Q: What surface does this 80-residue minibinder cover on its target, a sirtuin-type deacetylase domain-containing protein from Agaricomycotina?
Target: MRVSVPTIPQINSLAALLPRISHAEAVDRIATFVAPGNVALLTGAGVSVDSGVKAYRGKDGRYMNPNYKPIFYHELVDESPRGHAFRQRYWLRSYVGYPPVRNTKPNTTHFAVAALQHTSIVTNLITQNVDGLHHKAIRHVWDEALMRERILELHGTLFHVHCKHRHAFDRDTFQEWLSQANPEWKAYMDDLERRGQKPKTNPDGDVALEGVSYDDYVVPDCPRCLEEGVRNNTIKPDVVFFGESIGAEVKDRSFEIIEQSDRLFLMGTTLATYSAFRLLKHALELKKPVMYLNVGPTRADGIPGVEKIEIPSGQVMRDVVEAVAGTRATYDPVLRDMLLSGVVDPPTDEGYGDDVIEEAATDRSA
Starting binder: MSLSELKEHQNLEDIREFAEELAEELEKQGEDAPVSEEDRLVMRIIIEIFEFALENQDLDEEEREDMEDVIERFRKILKR

The predicted pose of the binder on its target:
């Protein structure tokens, strides 16, 4: 029988979202579970919802949209003229859509996670998210080396890019190169910012573009390849696309984290991706205690040995940190600042508009 | 199997899990069972993805063996 990906139920009422467990009991159970320390934490898109980052599978219909087409890795890295045209379309959409992503702020769940990392209760974090929000929540305390050691981005990150010859650059630097190569698009984005407007996005995060020809967009050459006498504009973000492997190093490190940890805490994920689900299976094979904080159906439902708590992480995780930290929350100023930090509610959808990218393909310019 | 079911999977590891289940399902039907044109299309797409990955991506030996096994199984089924 085929394994199907669970669908997140459509939210029909507040009563359907109410936890079956009291707030006080949820806090106590989670605090008791994580307090012994040496916790591996696995997060998914659910922890970023309060920051306004749309989930891959949710009520906005990303996977239920029959017109959704994934970005295929082999098409994105195709070196033929067809592949170049594909990258022109990709980078134009990414150029316009990147500033809102860069400016997204960590929420109270991200800071609660950072607090658990700061206090060494969570020794390693594995995230399915590419939004960089775990890094943003802790980068005032941890340097780059420590973040790289203790935060594993299972599916990569939007904040780095590389060329086919493995020259790597931060995404902000590449954004600047796109601006320099495409001055009309820079002018468009500057005008939107001046007017206090944002480009519209569709559910997959792409920007809606009116009446735009992708054929004229310039994808810059890698400057390091140019220094070596080679023209190469096959550049992609450090994100795992459809049909792309997470790679042997990331896979091995993810299994090693589970093996080194005493217990696994999962938060804000349906475990729809096998690369994450197999880590739960590995923990259970090793007889590690497992707790799962998520509202709604997950791939882990009904698996013996997995305790599930159904309450939004934004409602409980600050209180969990206070419970496990005890008096340290009083005398540790870094921890206290984390406990006072983070956006508490998601921004409304009205700030992002409707699916204008699909309308741009239909030539509906104003 | 439909193209929309394939679209629900994202990374190579997801596609391999799906492909192994598809191969097992079609193999249980027996060597004489008809294979739909949709299943044939999906298998060809997956073979193309896996062949590209075997040549171009950083895979460990177990991952390579698993994908090569799926390719072989799909090619046998496609001969039906």
């Amino acid at each position: 029988m085929r394994v199907s990906v669970p669908t997140i139920p459509q939210i029909n009422s507040l009563a359907a979202l109410l936890p079956r467990i009291s707030h006080a009991e949820a806090v106590d159970r989670i605090a008791t579970f994580v307090a012994p320390g040496n916790v591996a934490l696995l997060t998914g898109a659910g922890v970023s919802v309060d920051s306004g980052v749309k989930a891959y599978r949710g009520k906005d219909g990303r996977y239920m949209n029959p017109n959704y087409k994934p970005i295929f890795y082999h098409e994105l890295v195709d070196e033929s003229p067809r592949g170049h045209a594909f990258r022109q379309r990709y980078w134009l959409r990414s150029y316009v859509g990147y500033p809102p992503v860069r400016n997204t702020k960590p929420n109270t769940t991200h800071f609660a996670v950072a607090a658990l990392q700061h206090t060494s209760i969570v020794t390693n974090l594995i995230t399915q998210n590419v939004d960089g929000l775990h890094h943003k929540a802790i980068r005032h305390v941890w340097d780059e080396a420590l973040m790289r050691e203790r935060i594993l981005e299972l599916h990569g990150t939007l904040f780095h890019v590389h060329c086919k010859h493995r020259h790597a650059f931060d995404r902000d630097t590449f954004q600047e190169w796109l601006s320099q190569a495409n001055p009309e698009w820079k002018a468009y984005m500057d005008d939107l910012e001046r007017r206090g407007q944002k480009p519209k996005t569709n559910p997959d995060g792409d920007v809606a573009l009116e009446g735009v020809s992708y054929d004229d967009y310039v994808v810059p050459d890698c400057p390091r390849c140019l220094e070596e006498g080679v023209r190469n504009n096959t550049i992609k973000p450090d994100v795992v696309f459809f049909g792309e492997s997470i790679g042997a190093e990331v896979k091995d490190r993810s299994f090693e984290i589970i093996e080194q940890s005493d217990r696994l805490f999962l938060m804000g994920t349906t475990l729809a991706t096998y690369s994450a689900f197999r880590l739960l299976k590995h923990a259970l094979e090793l007889k590690k205690p497992v707790m799962y904080l998520n509202v709604g159906p997950t791939r882990a439902d009904g698996i013996p040995g997995v305790e599930k708590i159904e309450i939004p992480s934004g409602q409980v995780m600050r209180d969990v940190v206070e419970a496990v930290a005890g008096t340290r929350a009083t005398y540790d100023p870094v921890l206290r600042d984390m406990l006072l930090s983070g956006v508490v509610d998601p921004p409304t959808d009205e700030g992002y508009g409707d699916d204008v990218i699909e309308e741009a393909a239909t030539d509906r310019s104003a | 199997m439909s193209l929309s079911e394939l679209k629900e999977h994202q990374n190579l590891e997801d596609i391999r899990e799906f492909a192994e289940e598809l191969a097992e399902e079609l193999e249980k039907q027996g060597e004489d069972a008809p294979v739909s044109e949709e299943d044939r299309l999906v298998m060809r797409i997956i073979i193309e993805i896996f062949e590209f990955a075997l040549e171009n991506q950083d895979l460990d030996e177990e991952e390579r063996e698993d994908m090569e096994d799926v390719i072989e199984r799909f090619r046998k089924i496609l001969k039906r």

A: It covers the target loop from F242 to I246, a patch around Y73 and H74, and another around Y274. All structures and outcomes here are computed, not measured.

Q: Suppose the binder carries E17H+F52Y. What happens to binding?

A: Little change is predicted, so the starting design stays. H17 still rests against target Y274, trading a salt bridge with target R299 for a hydrogen bond. Y52 keeps target Y73 and H74 but loses V77.

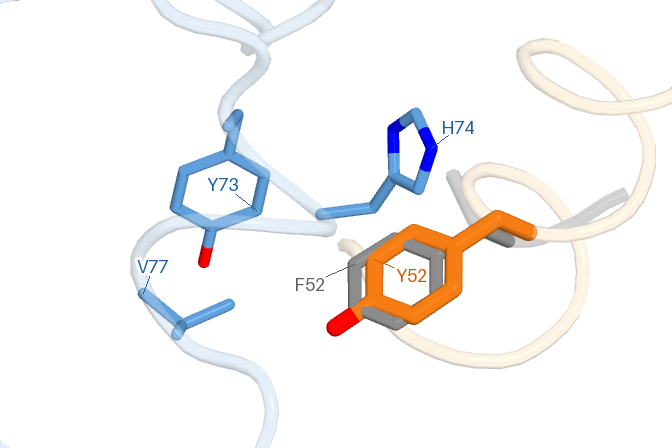
F52Y beside target Y73, H74 and V77, with the old side chain gray, the new one orange and the target blue. Here and below, any dashes link polar atoms that lie close in one sampled model; the text follows the consensus of the predictions, so the two can differ.

Q: Should I expect K7R+E8R+N11S+E20R to boost binding?

A: Yes, a boost is predicted, making this the best design so far. The binder shifts: S11 packs against target I246 instead of hydrogen-bonding to S275, and binder R16 no longer crowds the like-charged target R278. That may help, though the new arginines make little contact and no single edit can take credit.

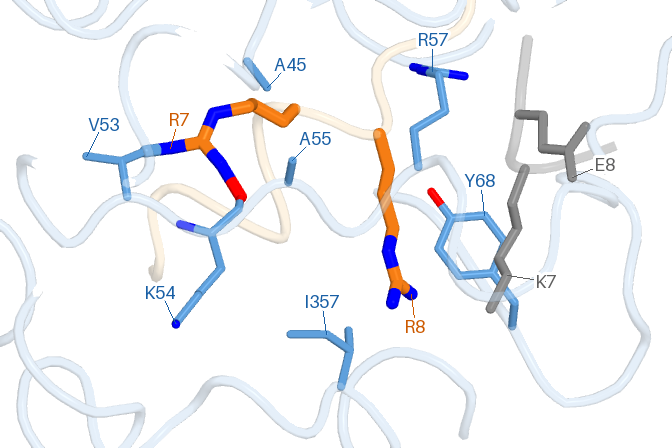
K7R+E8R near target R57 and Y68, with the old binder laid onto the new pose.

Q: Would L12I+E13K compromise the binder's hold?

A: Yes, the predicted hold is far weaker, with no reliable placement. L12 and E13 normally grip the target's G243–I246 stretch through packing and hydrogen bonds. Branching near the backbone and reversing a charge could each disturb that fit.

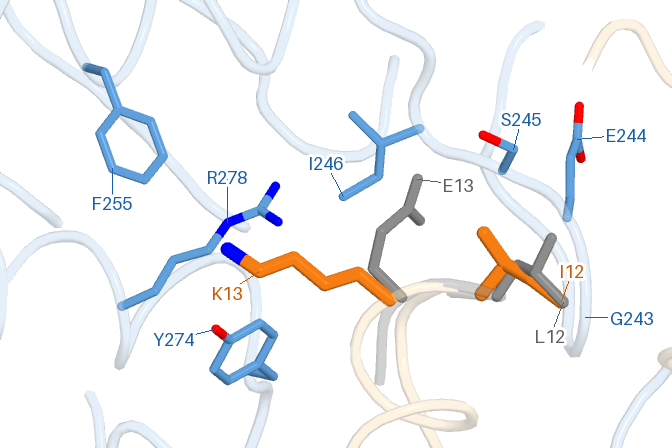
L12I+E13K laid onto the earlier pose, near target G243–I246 and R278.

Q: Suppose we introduce S4D+E38D+F52Y+Q57M. What happens?

A: Predicted binding weakens sharply. Binder positions 4 and 38 make no lasting contact, and F52Y seemed tolerable earlier. Suspicion falls on M57, which keeps target Y73 but cannot replace glutamine's hydrogen bonds to the target backbone at G243 and S245.

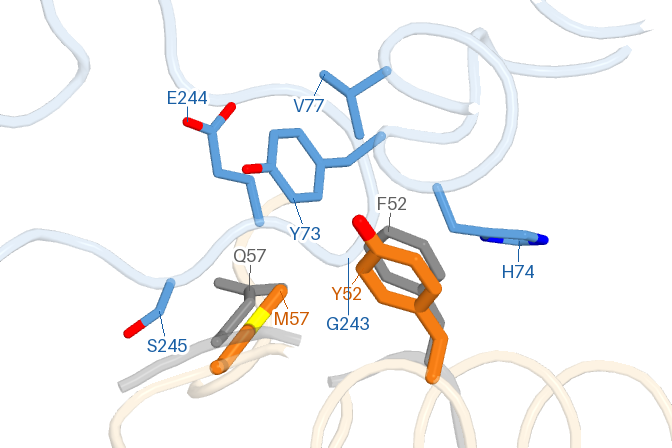
F52Y+Q57M with target Y73, H74, V77 and G243–S245.

Q: Should I expect a boost from S2H+E21Q+Q29E+F52Y?

A: No, expect about the same binding, so the candidate is set aside. H2 and Q21 only graze the target's N-terminus, and E29 has no steady partner. Y52 again keeps target Y73 and H74, suggesting either aromatic ring serves.

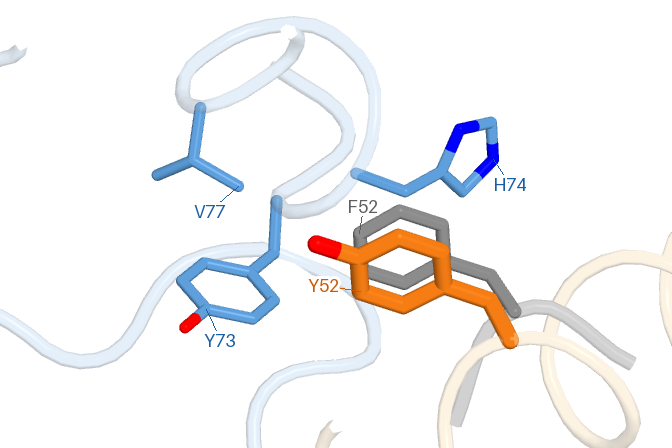
F52Y against target Y73, H74 and V77.

Q: Would L6M+D14S+E21V+D39I loosen the hold?

A: Yes, severely, by prediction, and the binder's position becomes uncertain. D14 had hydrogen-bonded to the target backbone at Y274 and S275, while D39 paired with target R2. Removing those carboxylates is a plausible cause.

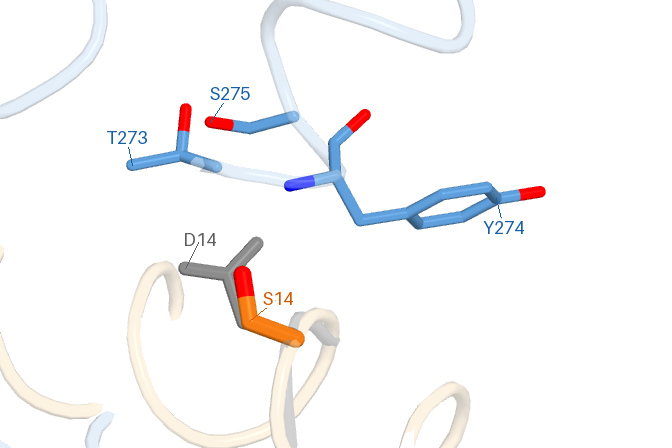
D14S laid onto the earlier pose, beside target T273, Y274 and S275.

Q: Suppose the edits are Q10T+D14S+D39N+F52E. What then?

A: Binding would probably fall steeply. T10 gains a hydrogen bond to target Y63, but S14 loses target T273 and S275, N39 loses the salt bridge to target R2, and E52 loses target V77. The damage may be shared.

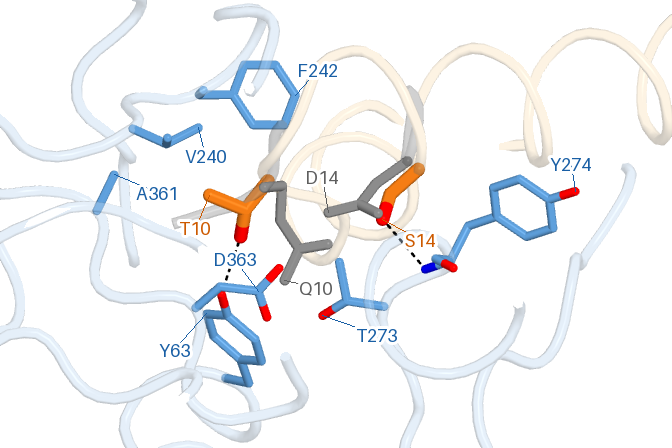
Q10T+D14S among target Y63, T273, Y274 and A361.

Q: Should I expect R7K+R8M+Q10G+Q57M to improve binding?

A: No, expect a decline. M8 finds target V5, and G10 keeps the backbone bond to target G243. However, M57 again forfeits its hydrogen bonds to the target loop, and glycine may make the binder's own loop too flexible.

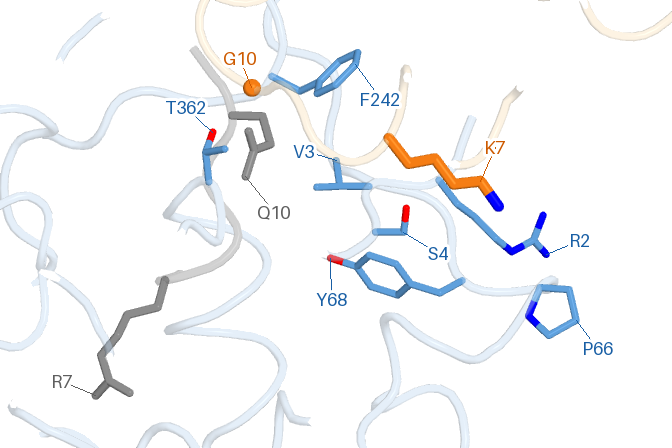
R7K+Q10G near target Y68, F242 and T362.

Q: Would R8W+Q10E+F18L+E38P compromise the hold?

A: Yes, it likely weakens. W8 leans on target R57 and E10 retains the backbone bond, but L18 loses phenylalanine's contact with target V5. Proline might also distort the binder's third helix; the contacts single out no cause.

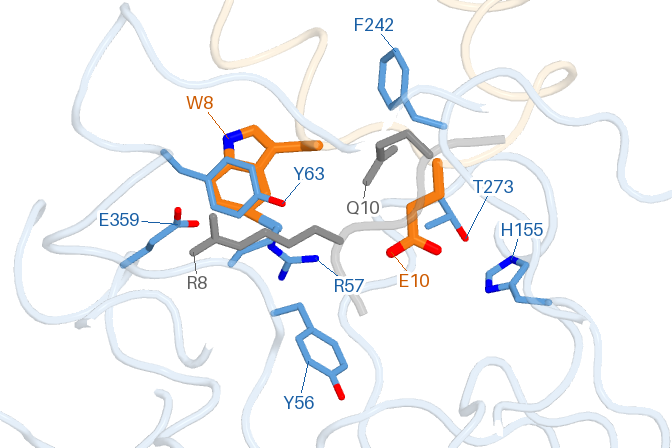
R8W+Q10E near target R57, Y63 and F242.

Q: Suppose V42L+I49P goes in. How does binding respond?

A: It would probably weaken. Binder position 42 has no steady target contact either way. I49 packs against target F242, whereas P49 merely brushes it. Proline also lacks the backbone NH that helices use, which may explain the shifted pose.

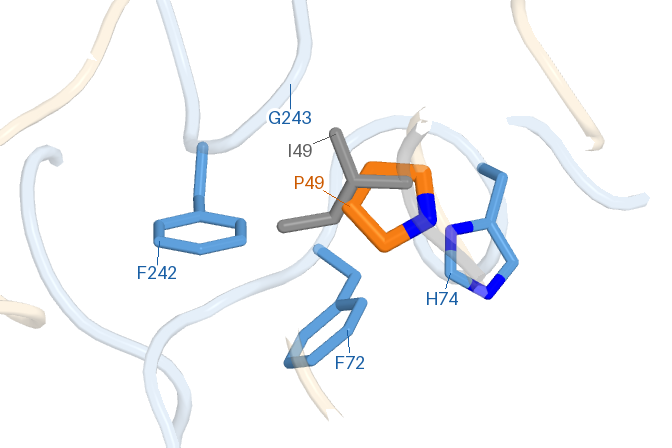
I49P facing target F72, H74, F242 and G243.

Q: Should I expect E17D+I49V to strengthen binding?

A: Yes, a gain is predicted, and this becomes the best design so far. D17 preserves the packing on target Y274 and the salt bridge to R299. V49 touches target F72 as well as F242. Shorter side chains of the same chemistry may seat better, though neither edit is tested alone.

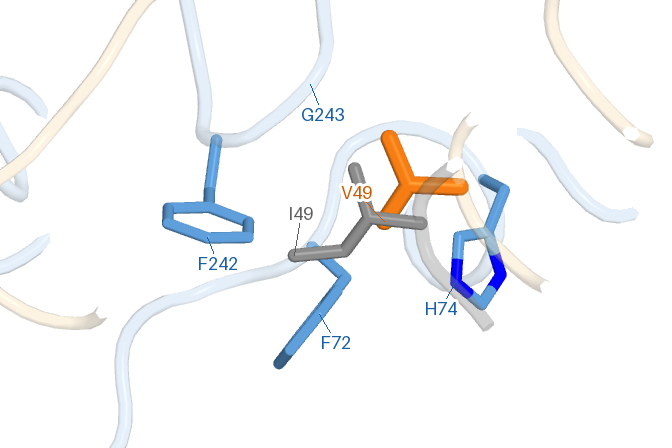
I49V with target F72, H74, F242 and G243.

Q: Would L6F+Q10N+L12N+E25Y undermine the hold?

A: Yes, a large loss is predicted. F6 keeps target F242, and Y25 hardly reaches the target. N10 loses target V240 and T362. N12 adds hydrogen bonds to target G243 and S245, but binder E13 and Q57 lose theirs to those respective residues, so the new bonds may displace useful ones.

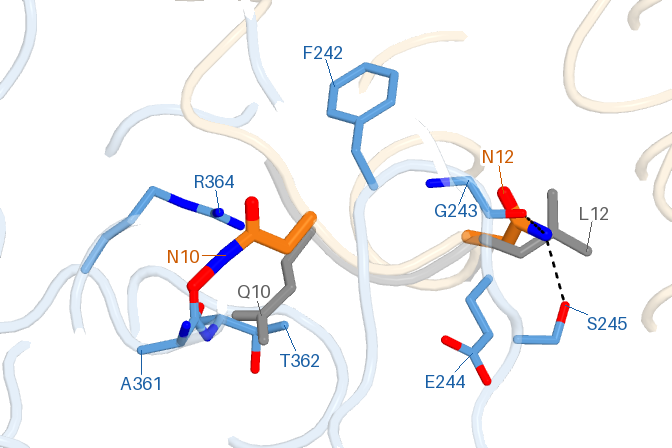
Q10N+L12N near target F242–S245 and T362.

Q: Suppose the binder takes Q10F+L59Y. What follows?

A: Much weaker binding is predicted. Binder position 59 only skims target S245 either way. F10 packs among target H155, V240, F242 and T273 but gives up the hydrogen bond to V240's backbone. Binder L12 and Q57 also lose contacts, suggesting the ring disturbs its surroundings.

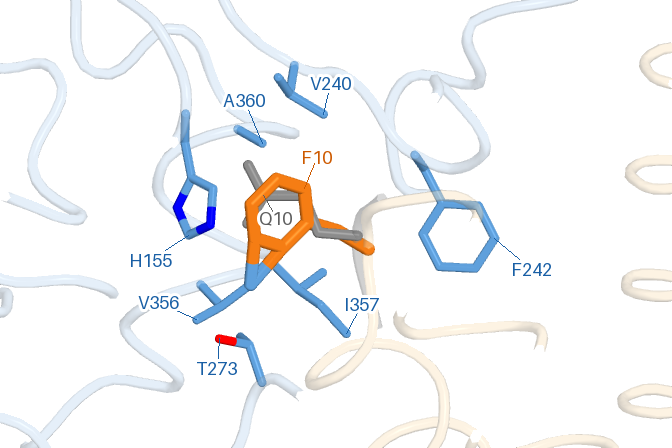
Q10F among target H155, V240, F242 and T273.

Q: Should I expect a gain from L12S+E21Y?

A: No, expect a steep decline. Y21 picks up target V5 and P6. S12 keeps the backbone bond to target E244 but loses leucine's packing on G243 and S245, so that bond alone seems insufficient.

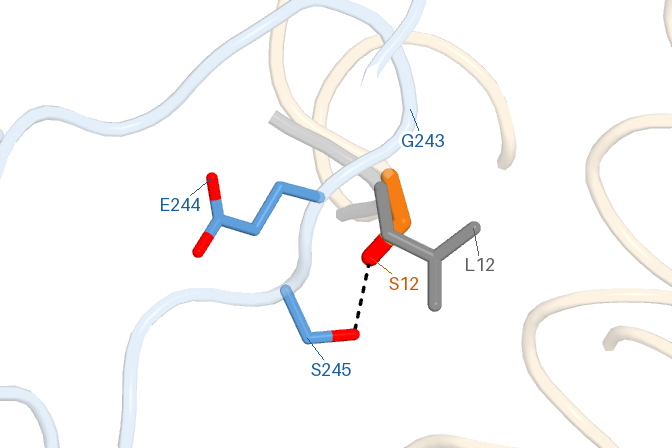
L12S beside target G243, E244 and S245.

Q: Would E5D+E48Y compromise the hold?

A: Yes, the modelled hold weakens. Y48 meets target H74 as glutamate does, but the shorter D5 loses target S4. The pose moves and binder Q10 loses its bond to target V240, perhaps an indirect cost.

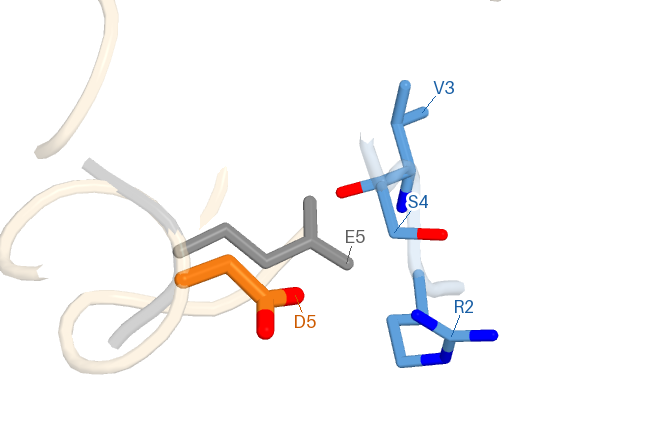
E5D near target R2, V3 and S4.

Q: Suppose we make V49L+F52S. What happens to binding?

A: It would probably drop sharply. L49 retains target F72 and F242, but S52 keeps only target H74, abandoning Y73 and V77. Serine is likely too small and polar to cover that patch.

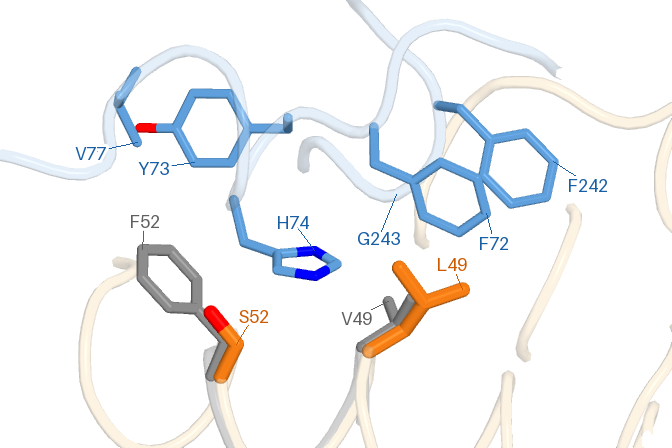
V49L+F52S against target F72, Y73, H74, V77 and F242.

Q: Which design is best overall?

A: The one carrying K7R+E8R+N11S+E20R and E17D+I49V, predicted to bind far better than the start. In its confidently modelled interface, R7 also engages target Y68 and P70, and R8 rests on target Y63.
Final binder: MSLSELRRHQSLEDIRDFARELAEELEKQGEDAPVSEEDRLVMRIIIEVFEFALENQDLDEEEREDMEDVIERFRKILKR

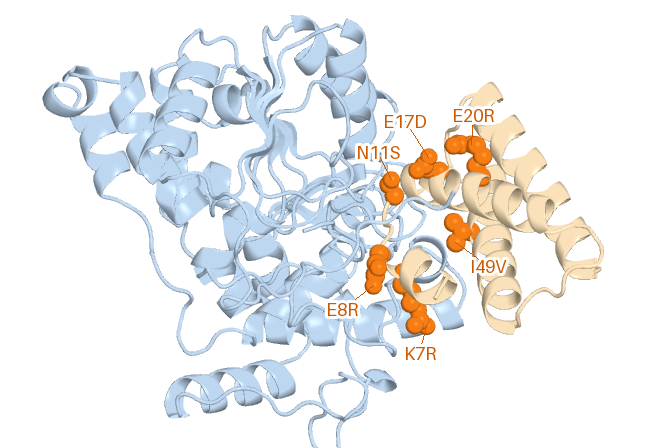
The final complex, with the target pale blue, the binder pale orange and changed side chains as orange spheres.

Q: What does this target want from a binder?

A: The predictions favor a close fit along the target's V240–I246 loop: binder Q10, E13 and Q57 supply side-chain hydrogen bonds, while L12 adds packing and a backbone bond. They favor acidic binder residues at 14, 17 and 39, facing the target's Y274–S275 backbone, R299 and R2 respectively. Hydrophobic binder L6, I15, I45 and V49 cover target F242 and F72, and position 52 suits phenylalanine or tyrosine against target Y73 and H74.

Since the edits come in groups, individual blame is uncertain. Still, the predictions argue against replacing binder Q10, L12 or Q57, removing the acids at 13, 14 or 39, and putting proline in the third helix or a nonaromatic polar residue at 52.